The nanobody in this post covers a largely greasy patch on a bacterial glutamine amidotransferase type-2 domain-containing protein. A helix lined with aromatic and aliphatic side chains forms most of the patch, with a strand alongside and polar loop residues at the rim.

Target: MSRIPDKSRIRRQAQDDKPKEECAIFGIFNSSEASNFTYLGLYSMQHRGQESSGIVSSDGEHLYRYAGMGLVAHIFTETKLKELQGYAAIGHNRYSTTGASF

Starting nanobody: EVQLVESGGGTVQPGGSLRLSCEVSGTLPRLYVLGWDRQAPGKQRELVATILTKRNIYYADSVKGRFAISRDKDKNTVYLEMNNLKPEDTAVYYCDVKELNRSTGEVEDSWGQGTQVTVSS

In silico complex, binder last:
């Protein structure tokens, strides 16, 4: 039985710096539209087994975060995007896999 | 209205290279992202690469290290350099733009007619 590569609980410092297949990360800094661009990036990446998504943004003093289950456009409404304030943001998509293999 | 025209597809042997181009015309709003998707026969359309800026680029795991996306703002053109091509890369490749309407939170997805890439031994 072939499993999707999913090593979410393995701590490795090897030369492998590729992202794990079970999630994708996207981010931007130094932009007044940080959360909006992060959302667009996550939206673009959601074509693969989308399960959940989250965004964390910062204005240099506070962190703002929101996450949910489902499609990116269902999770992040206009209201939620406006609440994710700041000039830096990082987001992630989590994809359907068999989960951690241990 | 935004129009996207892909070109540069063709047939190559495994291990070969191709460079796809996408000419973008029309008016782009401030909030958008450009990229490349592909669709093989009988399969779902999948993301290949996304570019926001030179520093904000994403690649699907299946193409990372082999493909490179770039943009020339002066020519309004997006490129996909594809190296070490494999039979599983055979697909129609689409250039796309996703535009965010800040007022509604809605994303408008537009793409061209696509360009065929065939990798065969």
């Amino acid at each position: 039985m072939s499993r999707i590569p999913d090593k979410s609980r393995i701590r490795r410092q090897a030369q492998d710096d590729k992202p794990k297949e079970e999630c994708a990360i996207f981010g931007i800094f130094n932009s007044s539209e940080a959360s909006n661009f992060t959302y667009l990036g996550l939206y673009s990446m959601q074509h693969r087994g989308q399960e959940s998504s989250g965004i964390v943004s910062s204005d240099g003093e506070h962190l703002y975060r929101y996450a949910g289950m489902g499609l990116v456009a269902h999770i992040f409404t206009e209201t939620k995007l406006k609440e994710l304030q700041g000039y830096a943001a990082i987001g992630h998509n989590r994809y359907s896999t068999t989960g951690a293999s241990f | 209205e935004v129009q996207l025209v892909e070109s540069g597809g063709g047939t190559v042997q495994p291990g070969g290279s191709l460079r796809l181009s996408c000419e973008v015309s029309g008016t782009l709003p401030r909030l958008y992202v450009l990229g490349w998707d592909r669709q093989a026969p009988g399969k779902q359309r999948e993301l290949v690469a996304t570019i926001l800026t030179k520093r904000n680029i994403y690649y699907a795991d299946s193409v990372k290290g082999r493909f490179a996306i770039s943009r020339d703002k002066d020519k309004n053109t997006v490129y996909l350099e594809m190296n070490n091509l494999k039979p599983e890369d055979t697909a129609v490749y689409y250039c796309d733009v996703k535009e965010l309407n800040r007022s509604t939170g809605e994303v408008e997805d537009s793409w061209g007619q696509g360009t065929q890439v065939t990798v065969s031994s």

Every structure and binding effect here is a prediction, plausible but unmeasured. Numbering runs sequentially along each chain, without an antibody scheme. Replacements are always in the binder, and each round is built on and compared with the best design so far.

Problem: Binder Tyr32 in CDR1 grazes target Phe37 and Leu40, while Val107 in CDR3 rests on target Tyr39, Leu40 and Tyr43. Would Y32N/V107I be predicted to bind less well than the start?

Solution: No, better, and both replacements carry forward. Each keeps the same neighbors, and binder Leu52 now reaches target Gly41. Isoleucine's extra carbon may fill the space between the tyrosines, though neither change is tested alone.

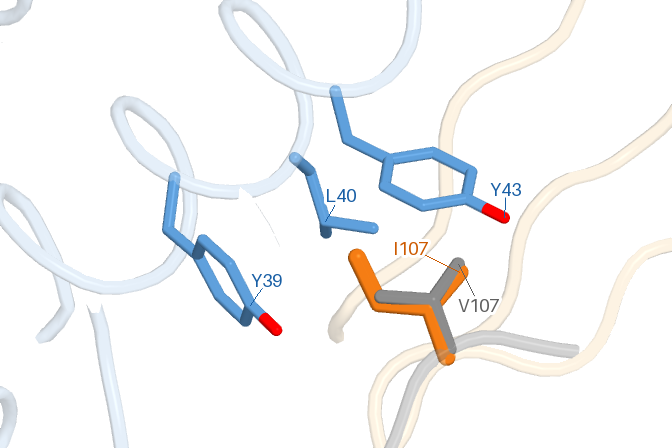
V107I beside target Tyr39, Leu40 and Tyr43, with the old side chain gray, the new one orange and the target blue. The close-ups each come from a single predicted structure, whose polar contacts are dashed; the text counts only contacts that most of the models share.

Problem: Binder Arg30 forms a salt bridge with target Glu33, and Leu52 in CDR2 lies against target Phe26 and Gly41. Is R30E/L52F expected to keep, gain or lose binding?

Solution: It likely keeps it, and is not adopted. Phe52 extends to target Ile28, Phe37 and Leu40, but the salt bridge goes, as do hydrogen bonds from binder Gln44 and Asn56. Gains and losses may cancel.

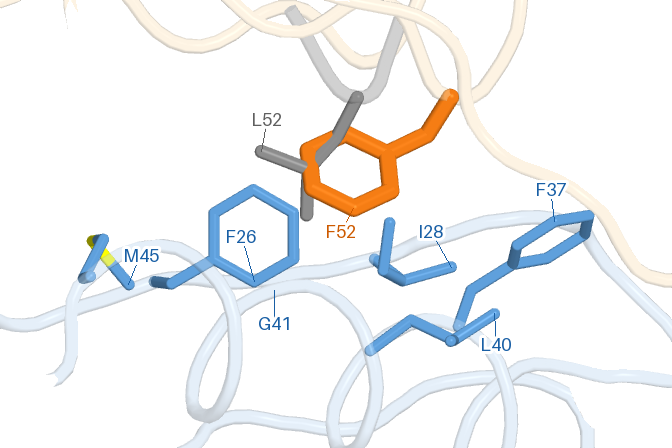
L52F among target Phe26, Ile28, Phe37, Leu40, Gly41 and Met45.

Problem: The backbone of binder Gly105 in CDR3 hydrogen-bonds to target Tyr39. Would G105D be predicted to mature affinity?

Solution: No, it erodes it sharply. Asp105 trades that bond for one to the backbone of target Glu78, which puts two negative charges close together. Repulsion probably compounds the loss of the Tyr39 bond.

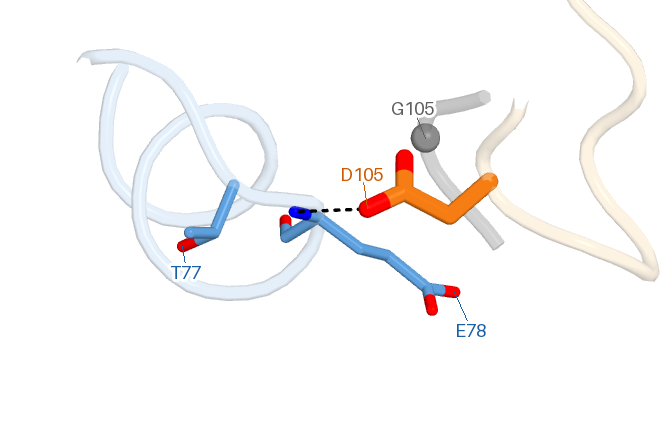
G105D near target Thr77 and Glu78.

Problem: Next to Arg30 and its salt bridge, binder Leu31 nestles against target Glu33, Asn36 and Phe37. What happens to predicted binding with R30H/L31W?

Solution: It falls steeply. The variant finds no reliable placement on the target, so there are no new contacts to interpret. Tryptophan may be too bulky here, but histidine could share the blame.

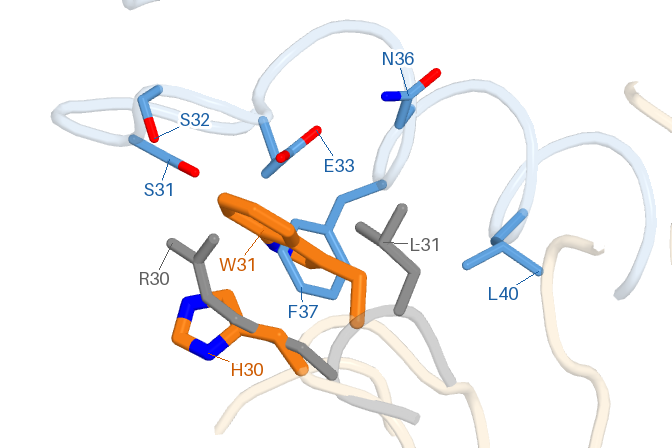
R30H/L31W laid onto the earlier design's pose, near target Glu33, Asn36, Phe37 and Leu40.

Problem: Binder Leu31 has those same neighbors, and Thr50 in CDR2 sits against target Ser44. Would L31P/T50V be expected to weaken binding?

Solution: No, it binds about as well in the model, and is set aside. Pro31 retains only target Phe37, and Val50 just brushes Ser44. The thinner contacts do not explain the tie, though valine does preserve threonine's branched shape.

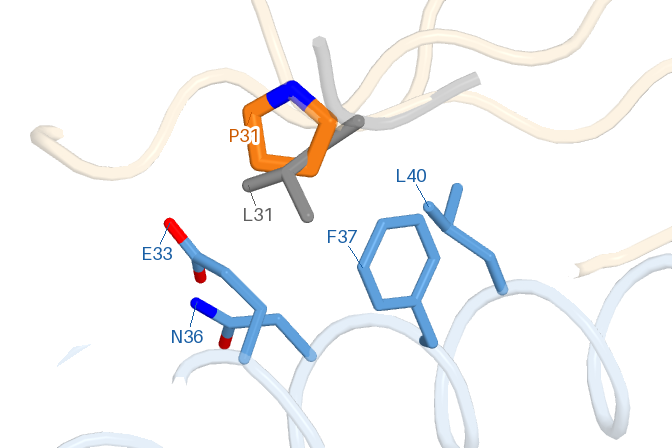
L31P beside target Glu33, Asn36, Phe37 and Leu40.

Problem: Back at binder Gly105, with its backbone bond to target Tyr39, should we expect G105L to keep, gain or lose binding?

Solution: It likely loses binding. Leu105 leans on target Glu78 and Leu81, but the Tyr39 bond disappears. Since charged and greasy side chains both break it, the loop may need glycine's small size or backbone freedom.

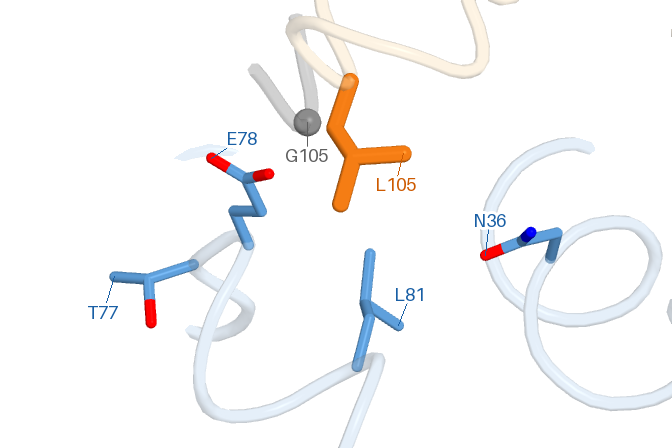
G105L near target Asn36, Thr77, Glu78 and Leu81.

Problem: Binder Thr50 touches target Ser44. Would T50A count as affinity-maturing in the model?

Solution: No, predicted affinity drops a long way. Ala50 makes no lasting contact with the target. Valine was tolerated alongside L31P, so threonine's bulk probably matters more than its hydroxyl.

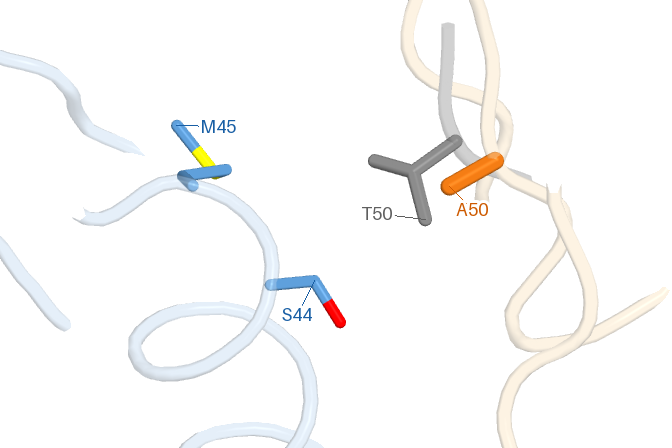
T50A opposite target Ser44 and Met45.

Problem: In the best design so far, binder Tyr58 in CDR2 rests on target Met45. What does Y58L do to predicted binding?

Solution: It goes up, and Leu58 carries forward. Leucine keeps Met45 and adds target Phe26 and Gly41. Binder Val33 and Thr53 also settle onto target Phe37, with Thr53 reaching Ile28, although binder Gln44 loses its bond to target Arg48. A smaller hydrophobic side chain seems to let the surfaces fit more closely.

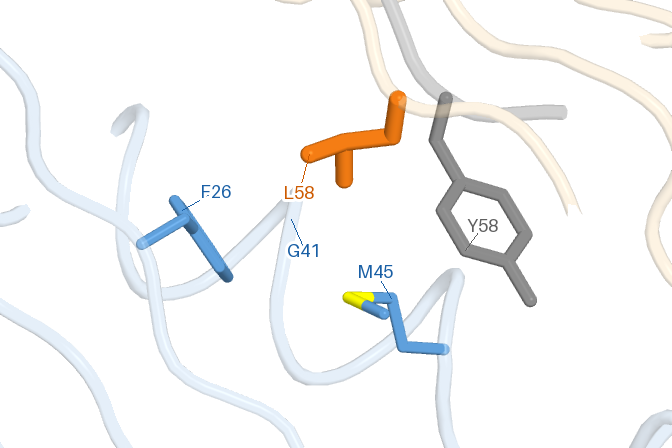
Y58L with target Phe26, Gly41 and Met45.

Problem: Binder Leu52 now contacts target Phe26, Ile28 and Gly41, while Asp109 in CDR3 skims target Tyr43. Would L52D/D109E be predicted to bind less well?

Solution: Yes, less well. The pose shifts, Asp52 touches only target Phe37, and binder Val33 and Thr53 lose their recent gains. Glu109 does reach Tyr43, and binder Lys54 meets Phe37, but these apparently cannot offset the lost hydrophobic packing.

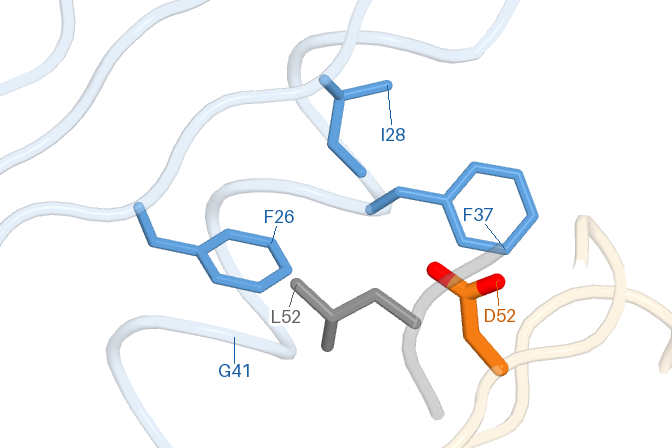
L52D, from the L52D/D109E variant, with target Phe26, Ile28, Phe37 and Gly41.

Problem: With binder Leu52 still on target Phe26, Ile28 and Gly41, is L52D alone expected to keep, gain or lose binding?

Solution: It likely loses a great deal. The pose shifts again, leaving Asp52 and binder Lys54 against target Phe37. In this setting, aspartate seems a poor substitute for leucine's packing. The comparison also suggests that D109E softened the previous loss.

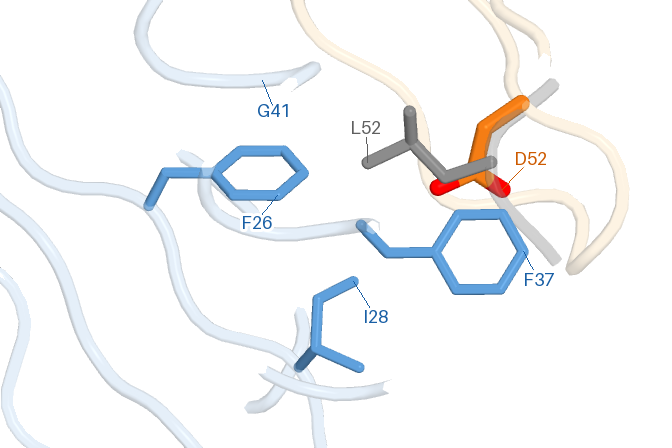
L52D alone, with target Phe26, Ile28, Phe37 and Gly41.

Problem: Binder Leu52 holds the same patch, while nearby Lys54 has no stable target contact. Would L52D/K54E be predicted to mature affinity?

Solution: Yes, and both replacements carry forward. Asp52 again touches only target Phe37, but Glu54 hydrogen-bonds to target Ser31 and also lies against Phe37, with no shift in pose. K54E is the only difference from the last round, so it accounts for the rescue, perhaps by anchoring CDR2 at the rim. Its effect on its own is untested.

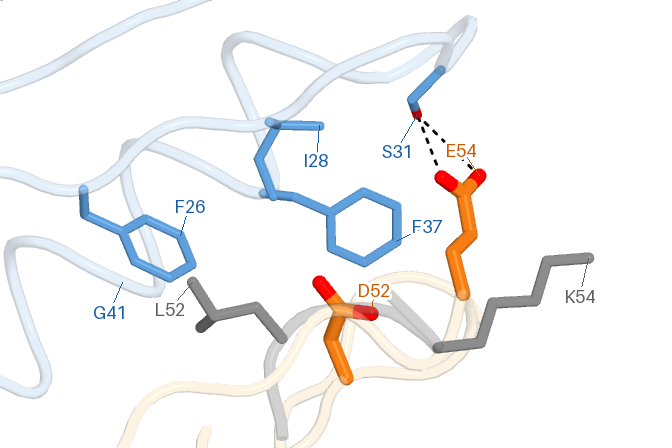
L52D/K54E with target Phe26, Ile28, Ser31, Phe37 and Gly41.

Problem: Binder Arg30 now only grazes target Glu33 and Phe37, and Asn32 skims target Phe37 and Leu40. What happens to predicted binding with R30H/N32R?

Solution: It drops sharply. The pose moves and His30 settles on Phe37, while Arg32 stays marginal. These contacts do not explain the size of the loss. Both variants containing His30 fare badly, but neither isolates it.

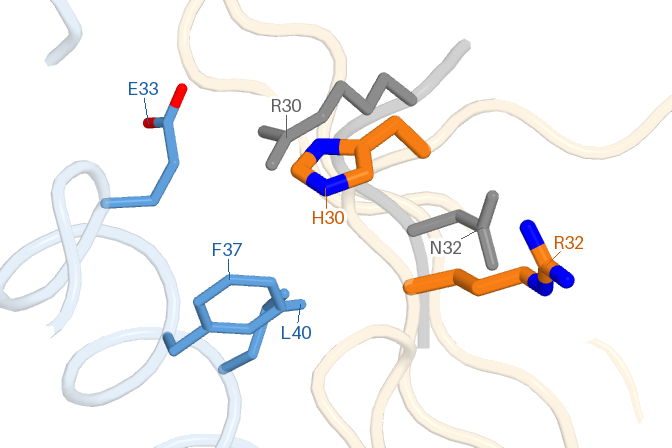
R30H/N32R near target Glu33, Phe37 and Leu40.

Problem: Binder Leu31 contacts target Glu33, Asn36 and Phe37, and Leu58 contacts target Phe26 and Met45. Would L31V/L58D be expected to bind less well?

Solution: Yes, far less well. Val31 keeps leucine's partners and adds target Leu40, whereas Asp58 leaves Phe26 and hardly reaches Met45. A charge facing that greasy spot is the likelier culprit, though the two changes are not separated.

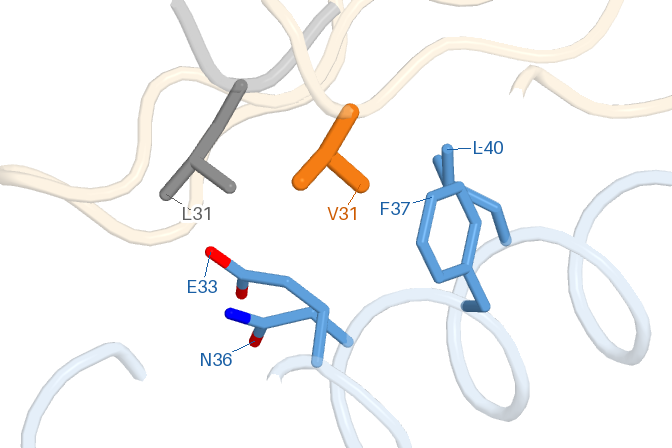
L31V, from the L31V/L58D variant, with target Glu33, Asn36, Phe37 and Leu40.

Problem: Binder Ile107 sits on target Tyr39, Leu40 and Tyr43. Is I107H expected to keep, gain or lose binding?

Solution: It likely loses heavily. His107 hydrogen-bonds to both tyrosines and reaches target Ala73, but leaves Leu40, and binder Gly105 loses its bond to Tyr39. New hydrogen bonds apparently cannot replace a snug aliphatic fit here.

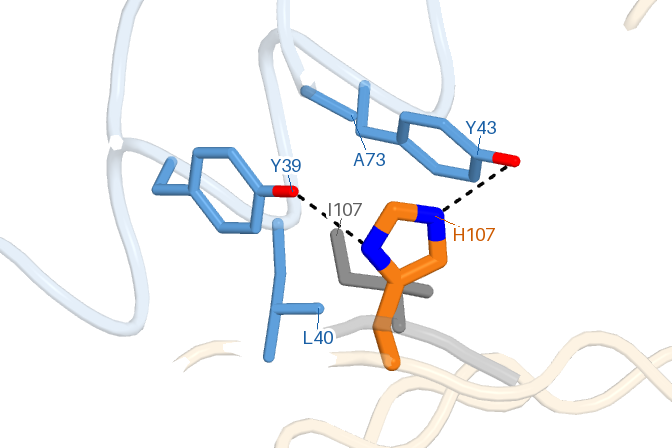
I107H with target Tyr39, Leu40, Tyr43 and Ala73.

Problem: Binder Asp52 touches target Phe37, and Leu58 lies on target Phe26 and Met45. Would D52L/L58N improve predicted affinity?

Solution: No, it erodes it severely. Leu52 packs against target Phe26, Phe37 and Leu40, but Asn58 keeps only Met45. Binder Glu54 loses target Ser31 and Phe37, and framework Leu47 loses Met45. Leucine's renewed packing may come at the expense of the Glu54 anchor.

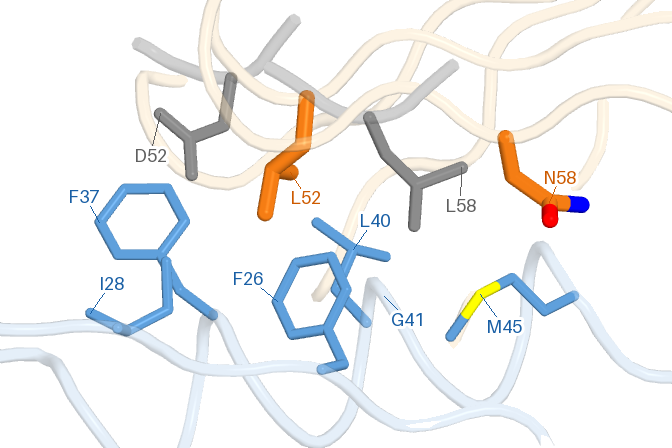
D52L/L58N with target Phe26, Ile28, Phe37, Leu40, Gly41 and Met45.

Problem: Starting again from binder Leu58 on target Phe26 and Met45, what does L58N alone do to predicted binding?

Solution: It goes down. Asn58 holds Met45 but lets go of Phe26, as might be expected of a polar amide, and a new bond from binder Asp109 to target Tyr43 does not compensate. The loss is milder than with D52L added, suggesting that Asp52 suits this version of CDR2.

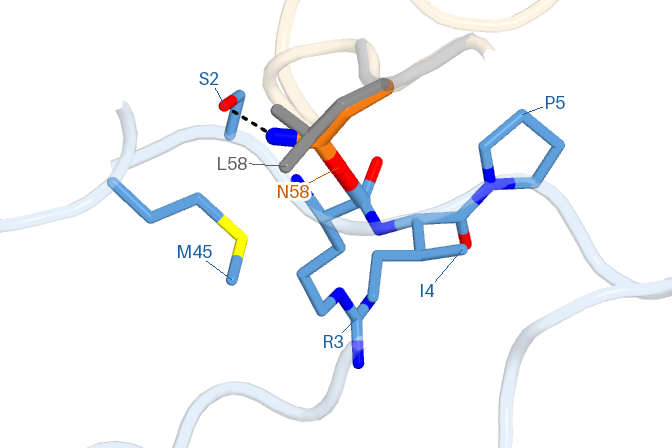
L58N, with the old binder laid onto the new pose, near target Ser2, Arg3, Ile4, Pro5 and Met45.

Problem: Binder Arg30 makes only glancing contact with target Glu33 and Phe37. Would R30K be predicted to weaken binding?

Solution: No, the result is about the same, and arginine stays. Lys30 just brushes Phe37. Exchanging one long, positive side chain for another probably matters little at the edge of the interface.

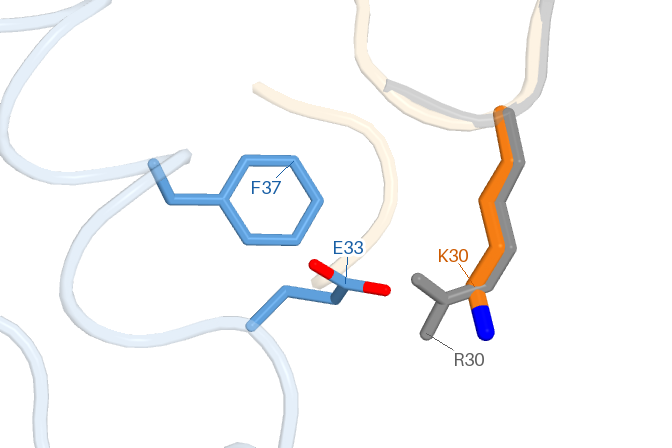
R30K near target Glu33 and Phe37.

Problem: Binder Asn32 skims target Phe37 and Leu40, while Glu54 bonds to target Ser31 and rests on Phe37. Should we expect N32M/E54K to keep, gain or lose binding?

Solution: A large loss is likely, and no trustworthy pose emerges. The variant recreates the Asp52 and Lys54 pairing that fared poorly earlier, which points toward E54K, although methionine may contribute.

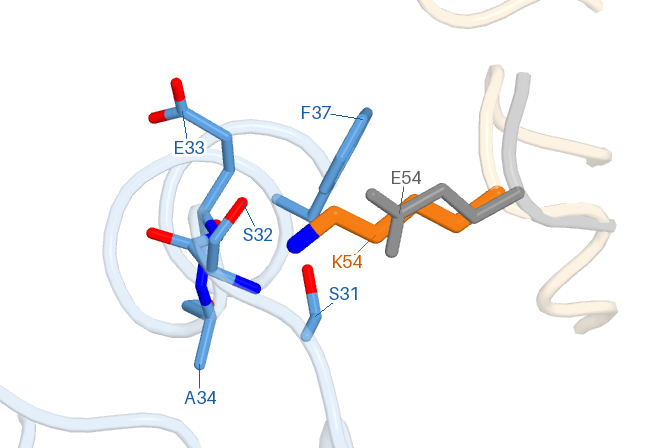
E54K, with the N32M/E54K variant laid onto the earlier design's pose, near target Ser31, Glu33 and Phe37.

Problem: Binder Leu58 spans target Phe26 and Met45. Would L58G be predicted to mature affinity?

Solution: No, it erodes it. Gly58 has no lasting target contact, and a new bond from binder Asp109 to target Tyr43 again falls short. Removing the side chain presumably leaves the hydrophobic spot unfilled.

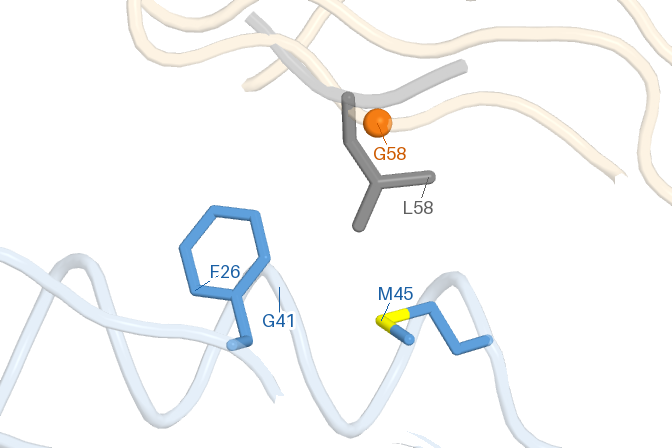
L58G opposite target Phe26, Gly41 and Met45.

The best design overall carries Y32N/L52D/K54E/Y58L/V107I. It is predicted to bind far better than the start, with a confidently modelled interface.

Final nanobody: EVQLVESGGGTVQPGGSLRLSCEVSGTLPRLNVLGWDRQAPGKQRELVATIDTERNILYADSVKGRFAISRDKDKNTVYLEMNNLKPEDTAVYYCDVKELNRSTGEIEDSWGQGTQVTVSS

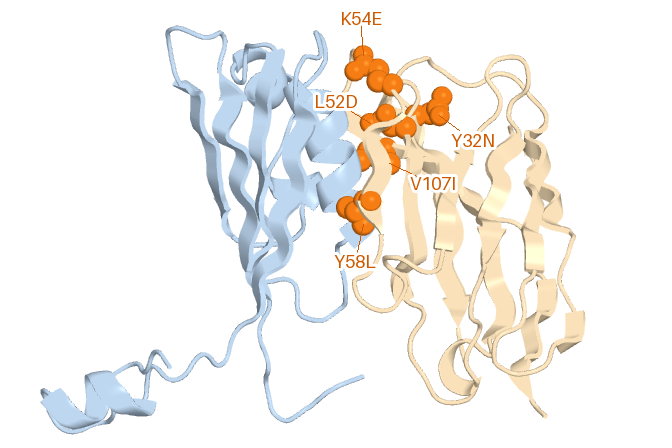
The final complex, with the target pale blue, the binder pale orange and side chains that differ from the start as orange spheres.

For this target, the predictions favor aliphatic side chains on the greasy helix and strand. Binder Leu58 covers target Phe26 and Met45, outperforming tyrosine, asparagine and glycine. Binder Ile107 fits target Tyr39, Leu40 and Tyr43, with Gly105 beside it preserving a backbone bond to Tyr39. Binder Leu31, Val33, Leu47, Lys98 and Leu100 supply further packing along the helix, and position 50 seems to need threonine's bulk.

At the rim, the predictions favor binder Asp52 and Glu54 together against target Phe37, with Glu54 bonding to target Ser31. Binder Arg102 keeps a salt bridge to target Glu33, while position 30 accepts arginine or lysine. They argue against Asp52 paired with Lys54, polar side chains at 58, histidine at 107, alanine at 50, and giving up glycine at 105, especially for an acid next to target Glu78.